# A nanobody against a UbiC-associated domain

A glutamate on one of the target's loops offers an approaching binder a negative charge and a place to form hydrogen bonds. The target is a UbiC transcription regulator-associated domain protein from Holdemania, and our binder is a nanobody. Every structure and outcome here is a model's prediction, not a laboratory measurement.

Target: MNEEVFVTRQLDQFESITQALEARGFHYTYPILNQSVIEANKLISEQLQIPIATRIFSYRKLRIVEEKPRSIEQVYIEYEKVRGIEALPLENRSLYRVLREQFGYDIRRNEEEIRIVHASEEEARLLHVAEDAEILMSTGLTYLDSVKPFEYFQIVAIPSFFKFRSVTTV

Starting nanobody: DVQLQASGGGSVQAGGSLRLSCVASQNISRFLFMGWYRQVPGSQRERVALIVDDDAFYAGSVEGRFTISRDNAKNSIYLQMNNLKPEDSAVYYCRAYRKKDYWGQGTQVTVSS

Computed backbone of the complex, before any changes:
Amino acid sequence: MNEEVFVTRQLDQFESITQALEARGFHYTYPILNQSVIEANKLISEQLQIPIATRIFSYRKLRIVEEKPRSIEQVYIEYEKVRGIEALPLENRSLYRVLREQFGYDIRRNEEEIRIVHASEEEARLLHVAEDAEILMSTGLTYLDSVKPFEYFQIVAIPSFFKFRSVTTV
Amino acid sequence: DVQLQASGGGSVQAGGSLRLSCVASQNISRFLFMGWYRQVPGSQRERVALIVDDDAFYAGSVEGRFTISRDNAKNSIYLQMNNLKPEDSAVYYCRAYRKKDYWGQGTQVTVSS
Repeated sequence: MNEEVFVTRQLDQFESITQALEARGFHYTYPILNQSVIEANKLISEQLQIPIATRIFSYRKLRIVEEKPRSIEQVYIEYEKVRGIEALPLENRSLYRVLREQFGYDIRRNEEEIRIVHASEEEARLLHVAEDAEILMSTGLTYLDSVKPFEYFQIVAIPSFFKFRSVTTV
Repeated sequence: DVQLQASGGGSVQAGGSLRLSCVASQNISRFLFMGWYRQVPGSQRERVALIVDDDAFYAGSVEGRFTISRDNAKNSIYLQMNNLKPEDSAVYYCRAYRKKDYWGQGTQVTVSS
């Protein structure tokens, strides 16, 4: 077992988690936990700047890296922008690669907020951590060429899975 | 090496029920997850249900009608399928993951109107 399984997330660059895992040669799989079209609630509506009850593609996966669960990842995208995505094979694929290749979407900007939270009962079971354990939570928005958000995401992860790095030159 | 054997398929009229079984040749507690997938000719396999430890997850089209369960003592998972519809007709495959995917041979489910 690799003792130090992590992904370095460069805060001044955008790179998918899948690409980072591949660059390190880690073995991974991420079964889809949930995939559905739902109606936007108040939070999703505010984050994506769309009306309440707008149809939303909701996609949730468990990321297993080197035989241990490391993160749970939730994505929300306005369904009309990704019609047909539900028929595509998403399991074990980079969502951003699918978006680029099948829809022509390239992410231009990423806004992300990182905090420590306490795992819910479900998160603790899925991540194999103690009930109410401290875990990382990253939430944010991605954008195409518009000022309007494209994707709202929520990631929870065991603390050891992400390293965040920033280099500032003045 | 892991062998998975799926069984319990058959023909049933719409509204009926079937119970699929998948027996593993090893202790199933060793897998990180197991699940049921289905495939109609000319289409890709689609996820029907997933079990991760004791948490179950379902495709929207079957939620409320299908139940996945696990019995570690019998090295088995099951899929209870209720209120079956013609669109549920497919070959059903069980899946288990540990280091790589293992797939069963499949069992045919046919639902007539």

Numbering runs sequentially along each chain, without an antibody scheme. The glutamate is target E67, which the nanobody meets with its CDR1 and CDR3 loops. Nearby lie the target's nonpolar P31 and I64, while CDR2 reaches a helix carrying R125 and L126. Each trial mutates the template, meaning the best nanobody so far.

## CDR1 and the glutamate loop

Trial 1. Would L32I in CDR1 and R98D in CDR3 leave binding unaffected?

Result: No, predicted binding drops sharply. The isoleucine still rests against target I64 and E67, and position 98 only grazes E67 either way. However, binder Y97 and the backbone of K99 lose their hydrogen bonds to E67. An aspartate near that glutamate may repel it, though either mutation could be responsible.

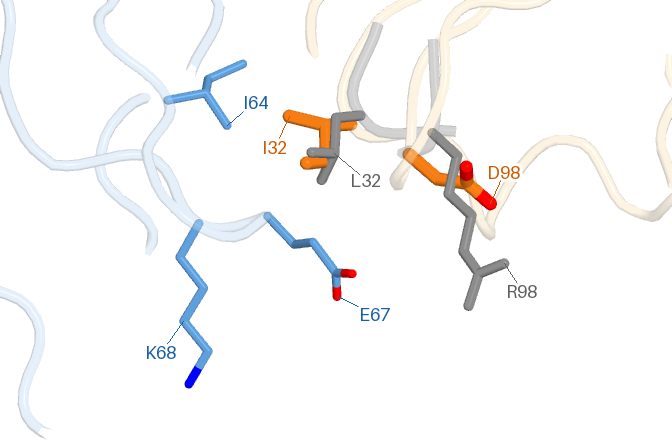
L32I and R98D near target I64, E67 and K68, with old side chains gray, new ones orange and target residues blue. Dashes in these pictures mark polar contacts in a single prediction; the text counts only contacts that most of the models share.

Trial 2. What do F33Y in CDR1 and Y97I in CDR3 do to binding?

Result: They greatly weaken predicted binding. Binder F33 lies against target P31 and I64, while Y97 covers T29 and hydrogen-bonds to E67. Isoleucine cannot make that bond, but the variant has no reliable placement on the target, so we cannot apportion blame.

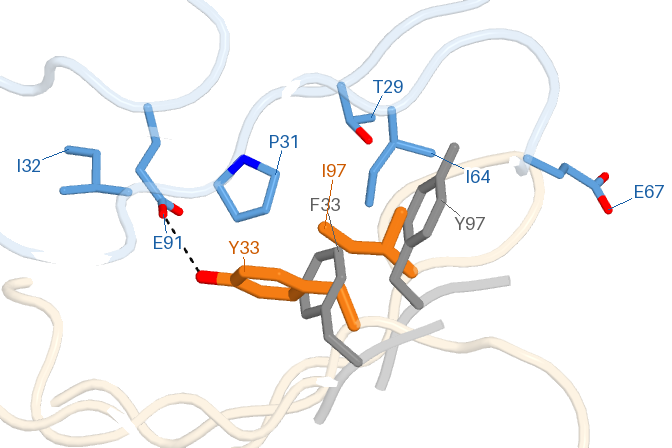
F33Y and Y97I with target T29, P31, I64 and E67.

Trial 3. True or false: L32W boosts affinity for the target.

Result: False; predicted affinity falls steeply. The leucine fits against target I64 and E67, whereas the tryptophan variant finds no convincing pose. The large ring may be awkward to accommodate there.

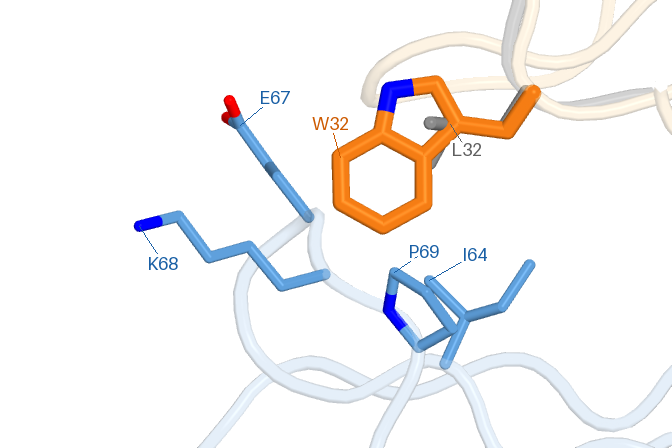
L32W beside target I64, E67, K68 and P69.

Trial 4. Is binding indifferent to D55G in CDR2 combined with K99H in CDR3?

Result: No, it is predicted to drop. Glycine gives up the aspartate's salt bridge to target R125. Histidine keeps the backbone hydrogen bond to target E67 and adds side-chain bonding, but largely lacks lysine's positive charge. Either lost charge could matter.

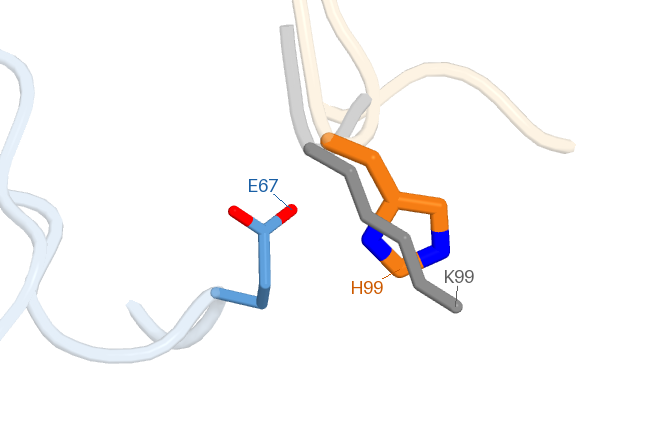
K99H beside target E67.

Trial 5. What does L32Y do to binding?

Result: It weakens modelled binding considerably. Tyrosine keeps leucine's packing on target I64 and E67 and even hydrogen-bonds to the E67 backbone. Yet binder Y97 and K99 lose their hydrogen bonds to E67, suggesting that a gain in CDR1 can unseat CDR3.

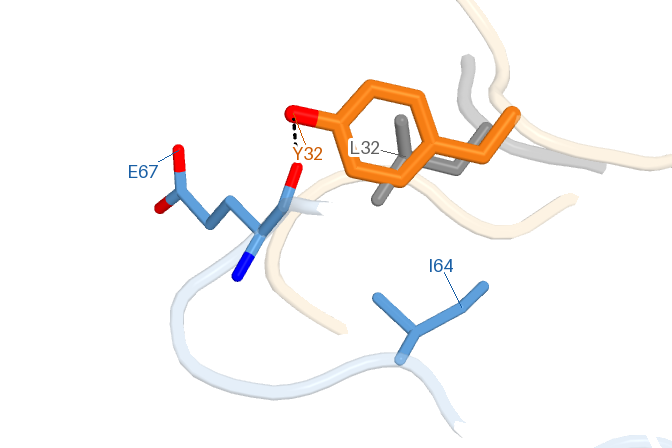
L32Y against target I64 and E67.

## CDR2 and the central nonpolar patch

Trial 6. True or false: V52R and Y58Q, both in CDR2, raise affinity.

Result: False; computed affinity goes far down, and the binding pose is uncertain. Binder V52 normally sits against target L126, while Y58 only brushes target L33. Pushing a long, charged arginine into nonpolar surroundings is the likelier problem.

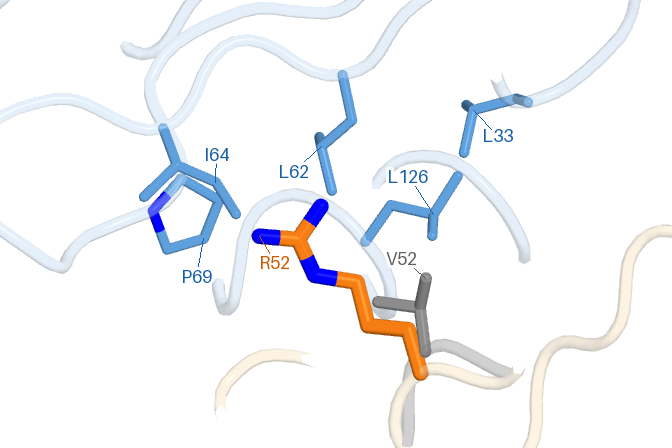
V52R, laid onto the earlier design's pose, among target L33, L62, I64 and L126.

Trial 7. Would binding be unchanged by F57H in CDR2 and R95K in CDR3?

Result: No, a large drop is predicted. Lysine preserves the salt bridge to target E91. Phenylalanine spans target L33 and L126, but the smaller, more polar histidine holds only L33. That lost packing plausibly contributes, although neither mutation is tested alone.

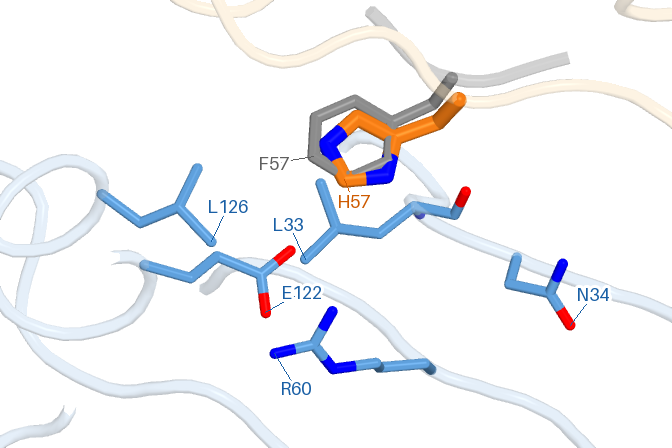
F57H near target L33, E122 and L126.

Trial 8. What do F33V and D55A do to binding?

Result: Predicted binding weakens badly, with no dependable pose. Valine has less surface to lay over target P31 and I64 than phenylalanine, and alanine cannot pair with target R125. The two truncations may leave too little to hold the nanobody.

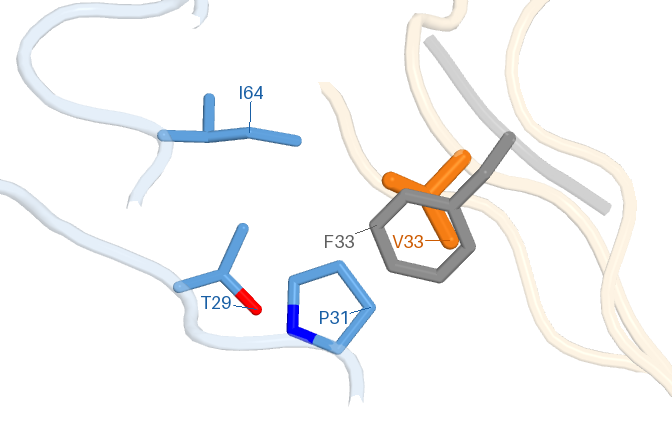
F33V with target T29, P31 and I64.

Trial 9. True or false: F33I, D55Q and Y97F together improve affinity.

Result: False; expected affinity is much lower, and the complex cannot be placed with confidence. We lose the ring over target P31 and I64, the charge facing R125 and the hydroxyl that bonds to E67. Any of these could count. The starting design is still our template.

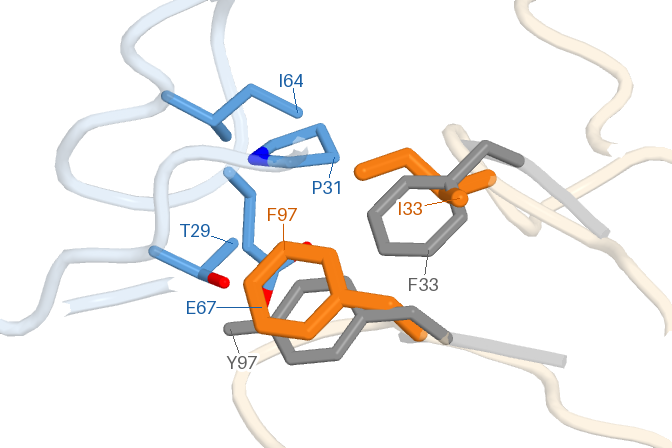
F33I and Y97F with target T29, P31, I64 and E67.

## From the tip of CDR3 to the helix

Trial 10. Is it true that K99R leaves binding unaffected?

Result: No, predicted binding rises, and this becomes the template. Like lysine, arginine lies against target E67 and hydrogen-bonds to it through the backbone. Binder Y97 now also packs against E67. The broad, positive guanidinium group may help CDR3 settle around the glutamate, though the contacts change little.

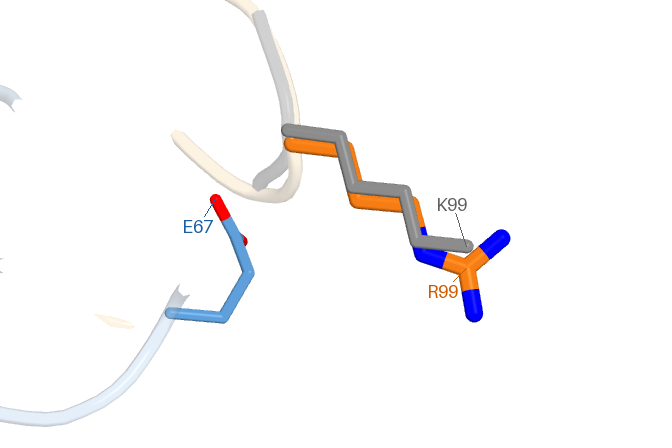
K99R beside target E67.

Trial 11. What do F33Y, V52I and D55L do to binding?

Result: They strengthen predicted binding, and all three enter the template. Tyrosine keeps the packing on target P31 and I64, extends it to T29 and hydrogen-bonds to that threonine. Isoleucine only skims target P31, L33, L62 and L126, where valine pressed on L126. Leucine trades the salt bridge for packing on target R125 and L126, and binder D54 takes over the charge pairing.

Binder R98 also gains a salt bridge to target E67, while Y97 lets go of it. No single mutation earns the credit, but F33Y is evidently acceptable, which points suspicion at Y97I in trial 2.

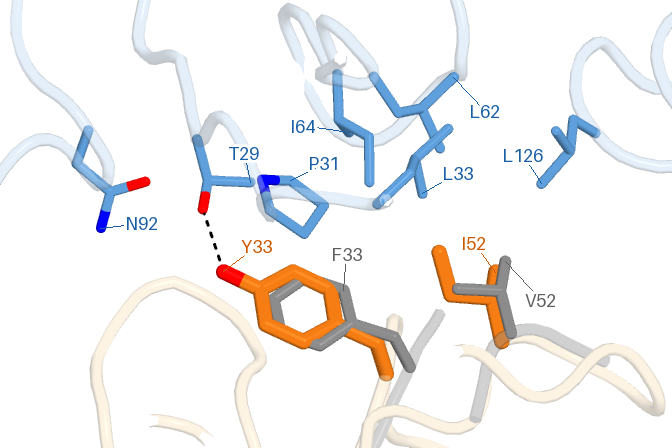
F33Y and V52I near target T29, P31, L62, I64 and L126.

Trial 12. True or false: I52L and F57V increase affinity.

Result: False; modelled affinity plunges, leaving no trustworthy pose. Leucine reshapes a side chain that makes only light contact, while valine removes the ring spanning target L33 and L126. As in trial 7, shrinking binder residue 57 is a reasonable suspect.

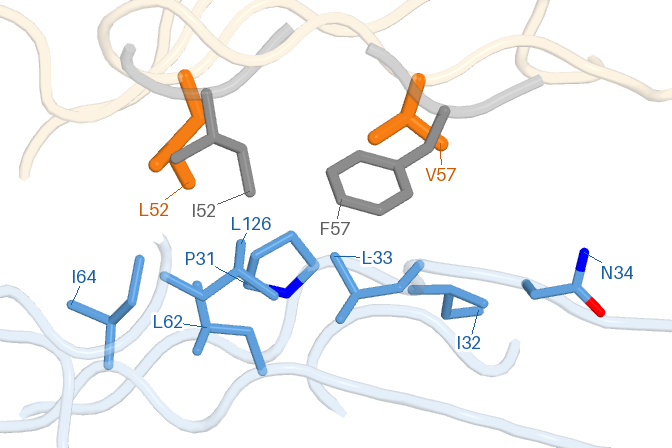
F57V and I52L near target P31, L33, L62 and L126.

Trial 13. Would D53E in CDR2 leave binding as it is?

Result: Yes, predicted binding is essentially unaffected, and the template keeps D53. Glutamate retains the hydrogen bond to target H128, packs against it and adds a backbone hydrogen bond to target R125. Meanwhile binder D54 loses its salt bridge to R125, so gains and losses may cancel.

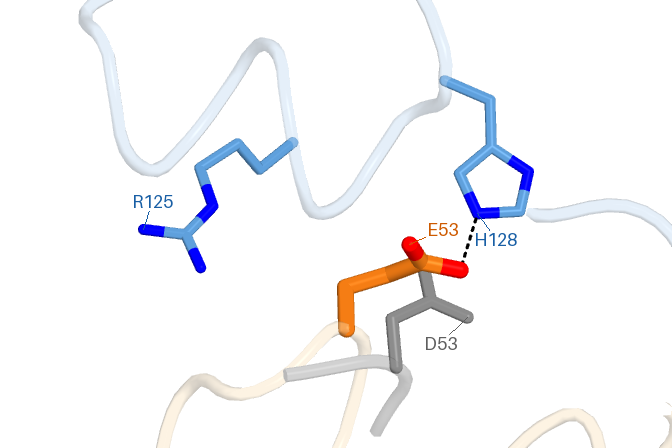
D53E beside target R125 and H128.

Trial 14. What does Y33N do to binding?

Result: It severely weakens predicted binding. Asparagine still meets target P31 but loses tyrosine's hold on T29 and I64. Closer packing by binder I52 does not compensate. This lone mutation suggests that a small polar group cannot replace the ring's reach.

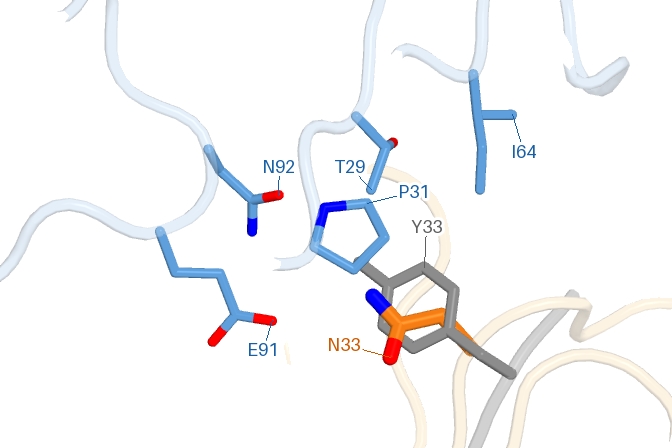
Y33N near target T29, P31 and I64.

## Across the binding face

Trial 15. True or false: L50V and F57Y, both in CDR2, boost affinity.

Result: True, predicted affinity goes up, and both join the template. Tyrosine preserves the packing on target L33 and L126 while its hydroxyl reaches E122 on the helix. Valine gives up leucine's contact with target P31 and just grazes I32. Binder I52 settles against target L62 and L126, although binder R98 and R99 lose salt bridges to E67. The new hydrogen bond is an appealing explanation, but we cannot separate the two mutations.

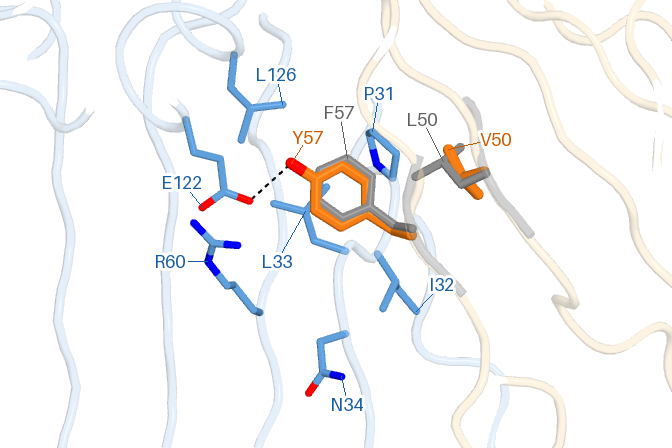
F57Y and L50V near target P31, I32, L33, E122 and L126.

Trial 16. Would binding be unaffected by L32F, Y33W and Y97H together?

Result: No, computed binding falls a long way. Phenylalanine keeps leucine's contacts. Tryptophan still bonds to target T29 and covers P31, but leaves I64. Histidine bonds to T29 instead of target H27 and E67, which Y97 reaches in this template. Binder R99 also loses its backbone bond to E67, and new salt bridges from R98 and R99 to that glutamate apparently cannot make up the losses.

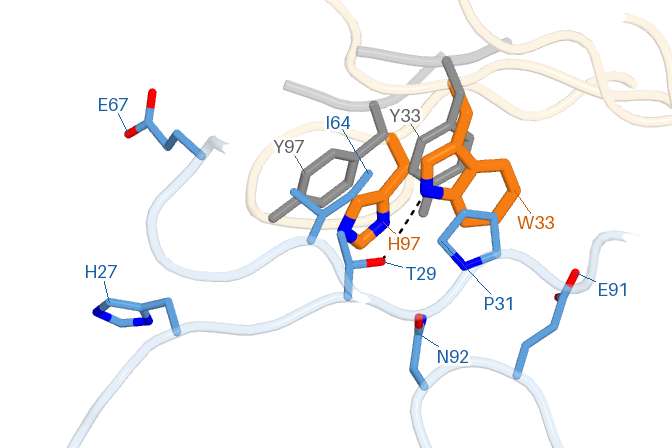
Y33W and Y97H near target H27, T29, P31, I64 and E67.

Trial 17. What do V50I, R95E and R99K do to binding?

Result: They weaken it in the prediction. Isoleucine restores packing on target P31, and lysine keeps arginine's contacts with E67, though it undoes trial 10. Glutamate at 95 forfeits the salt bridge to target E91, as like charges would suggest. Binder R47 steps in to pair with E91, perhaps softening the loss, but Y37 no longer hydrogen-bonds to it.

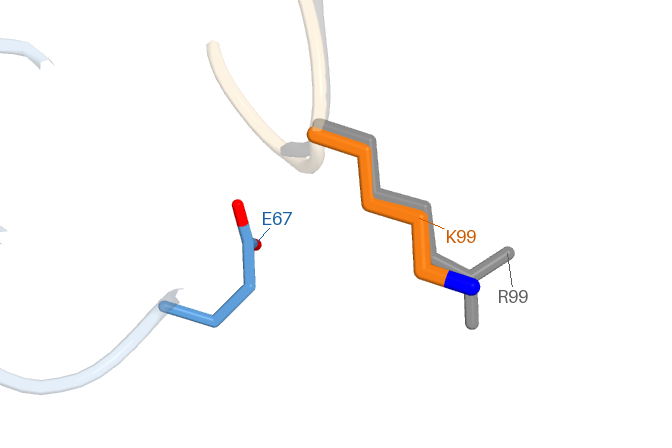
R99K beside target E67.

Trial 18. True or false: Y33L, D54T and Y58W raise affinity.

Result: False; predicted affinity declines sharply. Leucine retains target P31 but abandons T29 and I64, much as asparagine does. Threonine gains a hydrogen bond to target R125, and tryptophan, like tyrosine, hardly reaches target L33. Binder D53 loses its bond to H128, and Y97 and the R99 backbone lose theirs to E67. The missing ring at 33 is a plausible cause.

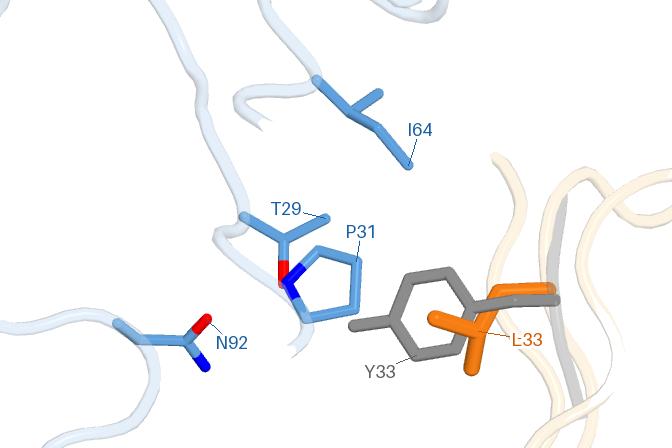
Y33L near target T29, P31 and I64.

## What this target wants from a binder

The best design is the template from trial 15, carrying F33Y, L50V, V52I, D55L, F57Y and K99R. It is predicted to bind far better than the start, with a confidently modelled interface.

Final nanobody: DVQLQASGGGSVQAGGSLRLSCVASQNISRFLYMGWYRQVPGSQRERVAVIIDDLAYYAGSVEGRFTISRDNAKNSIYLQMNNLKPEDSAVYYCRAYRRKDYWGQGTQVTVSS

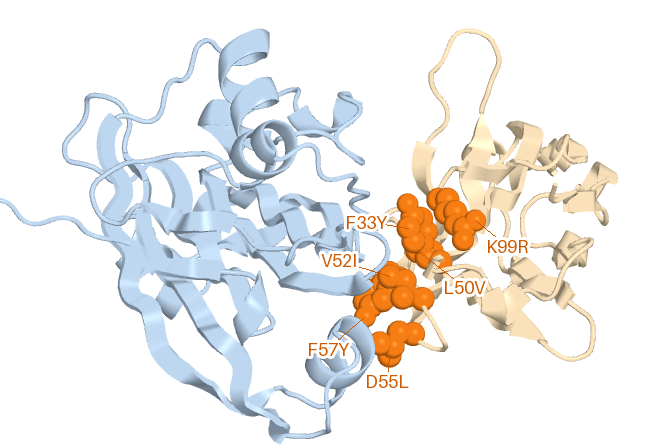
The whole final complex, with the target pale blue, the binder pale orange and side chains that differ from the start as orange spheres.

The predictions favor tyrosines that pack with their rings and bond with their hydroxyls. Binder Y33 covers target P31 and I64 and bonds to T29. Binder Y57 spans target L33 and L126 and bonds to E122. Binder Y97 rests on target T29 and bonds to H27 and E67.

Around target E67, they favor leucine at binder position 32 and arginine at 99, with the hydrogen bond from its backbone intact. Target E91 is best met by binder R95 and framework Y37, and target H128 accepts either aspartate or glutamate at binder position 53. Nonpolar I52 and L55 suit the surface around target L126, with V50 alongside, though these arrive only in combination with other mutations.

The predictions argue against aromatic rings at binder position 32 and smaller side chains at 33. With less certainty, because those mutations come in groups, they also discourage shrinking 57, replacing Y97, putting a charge at 52 and placing acids opposite the target's glutamates.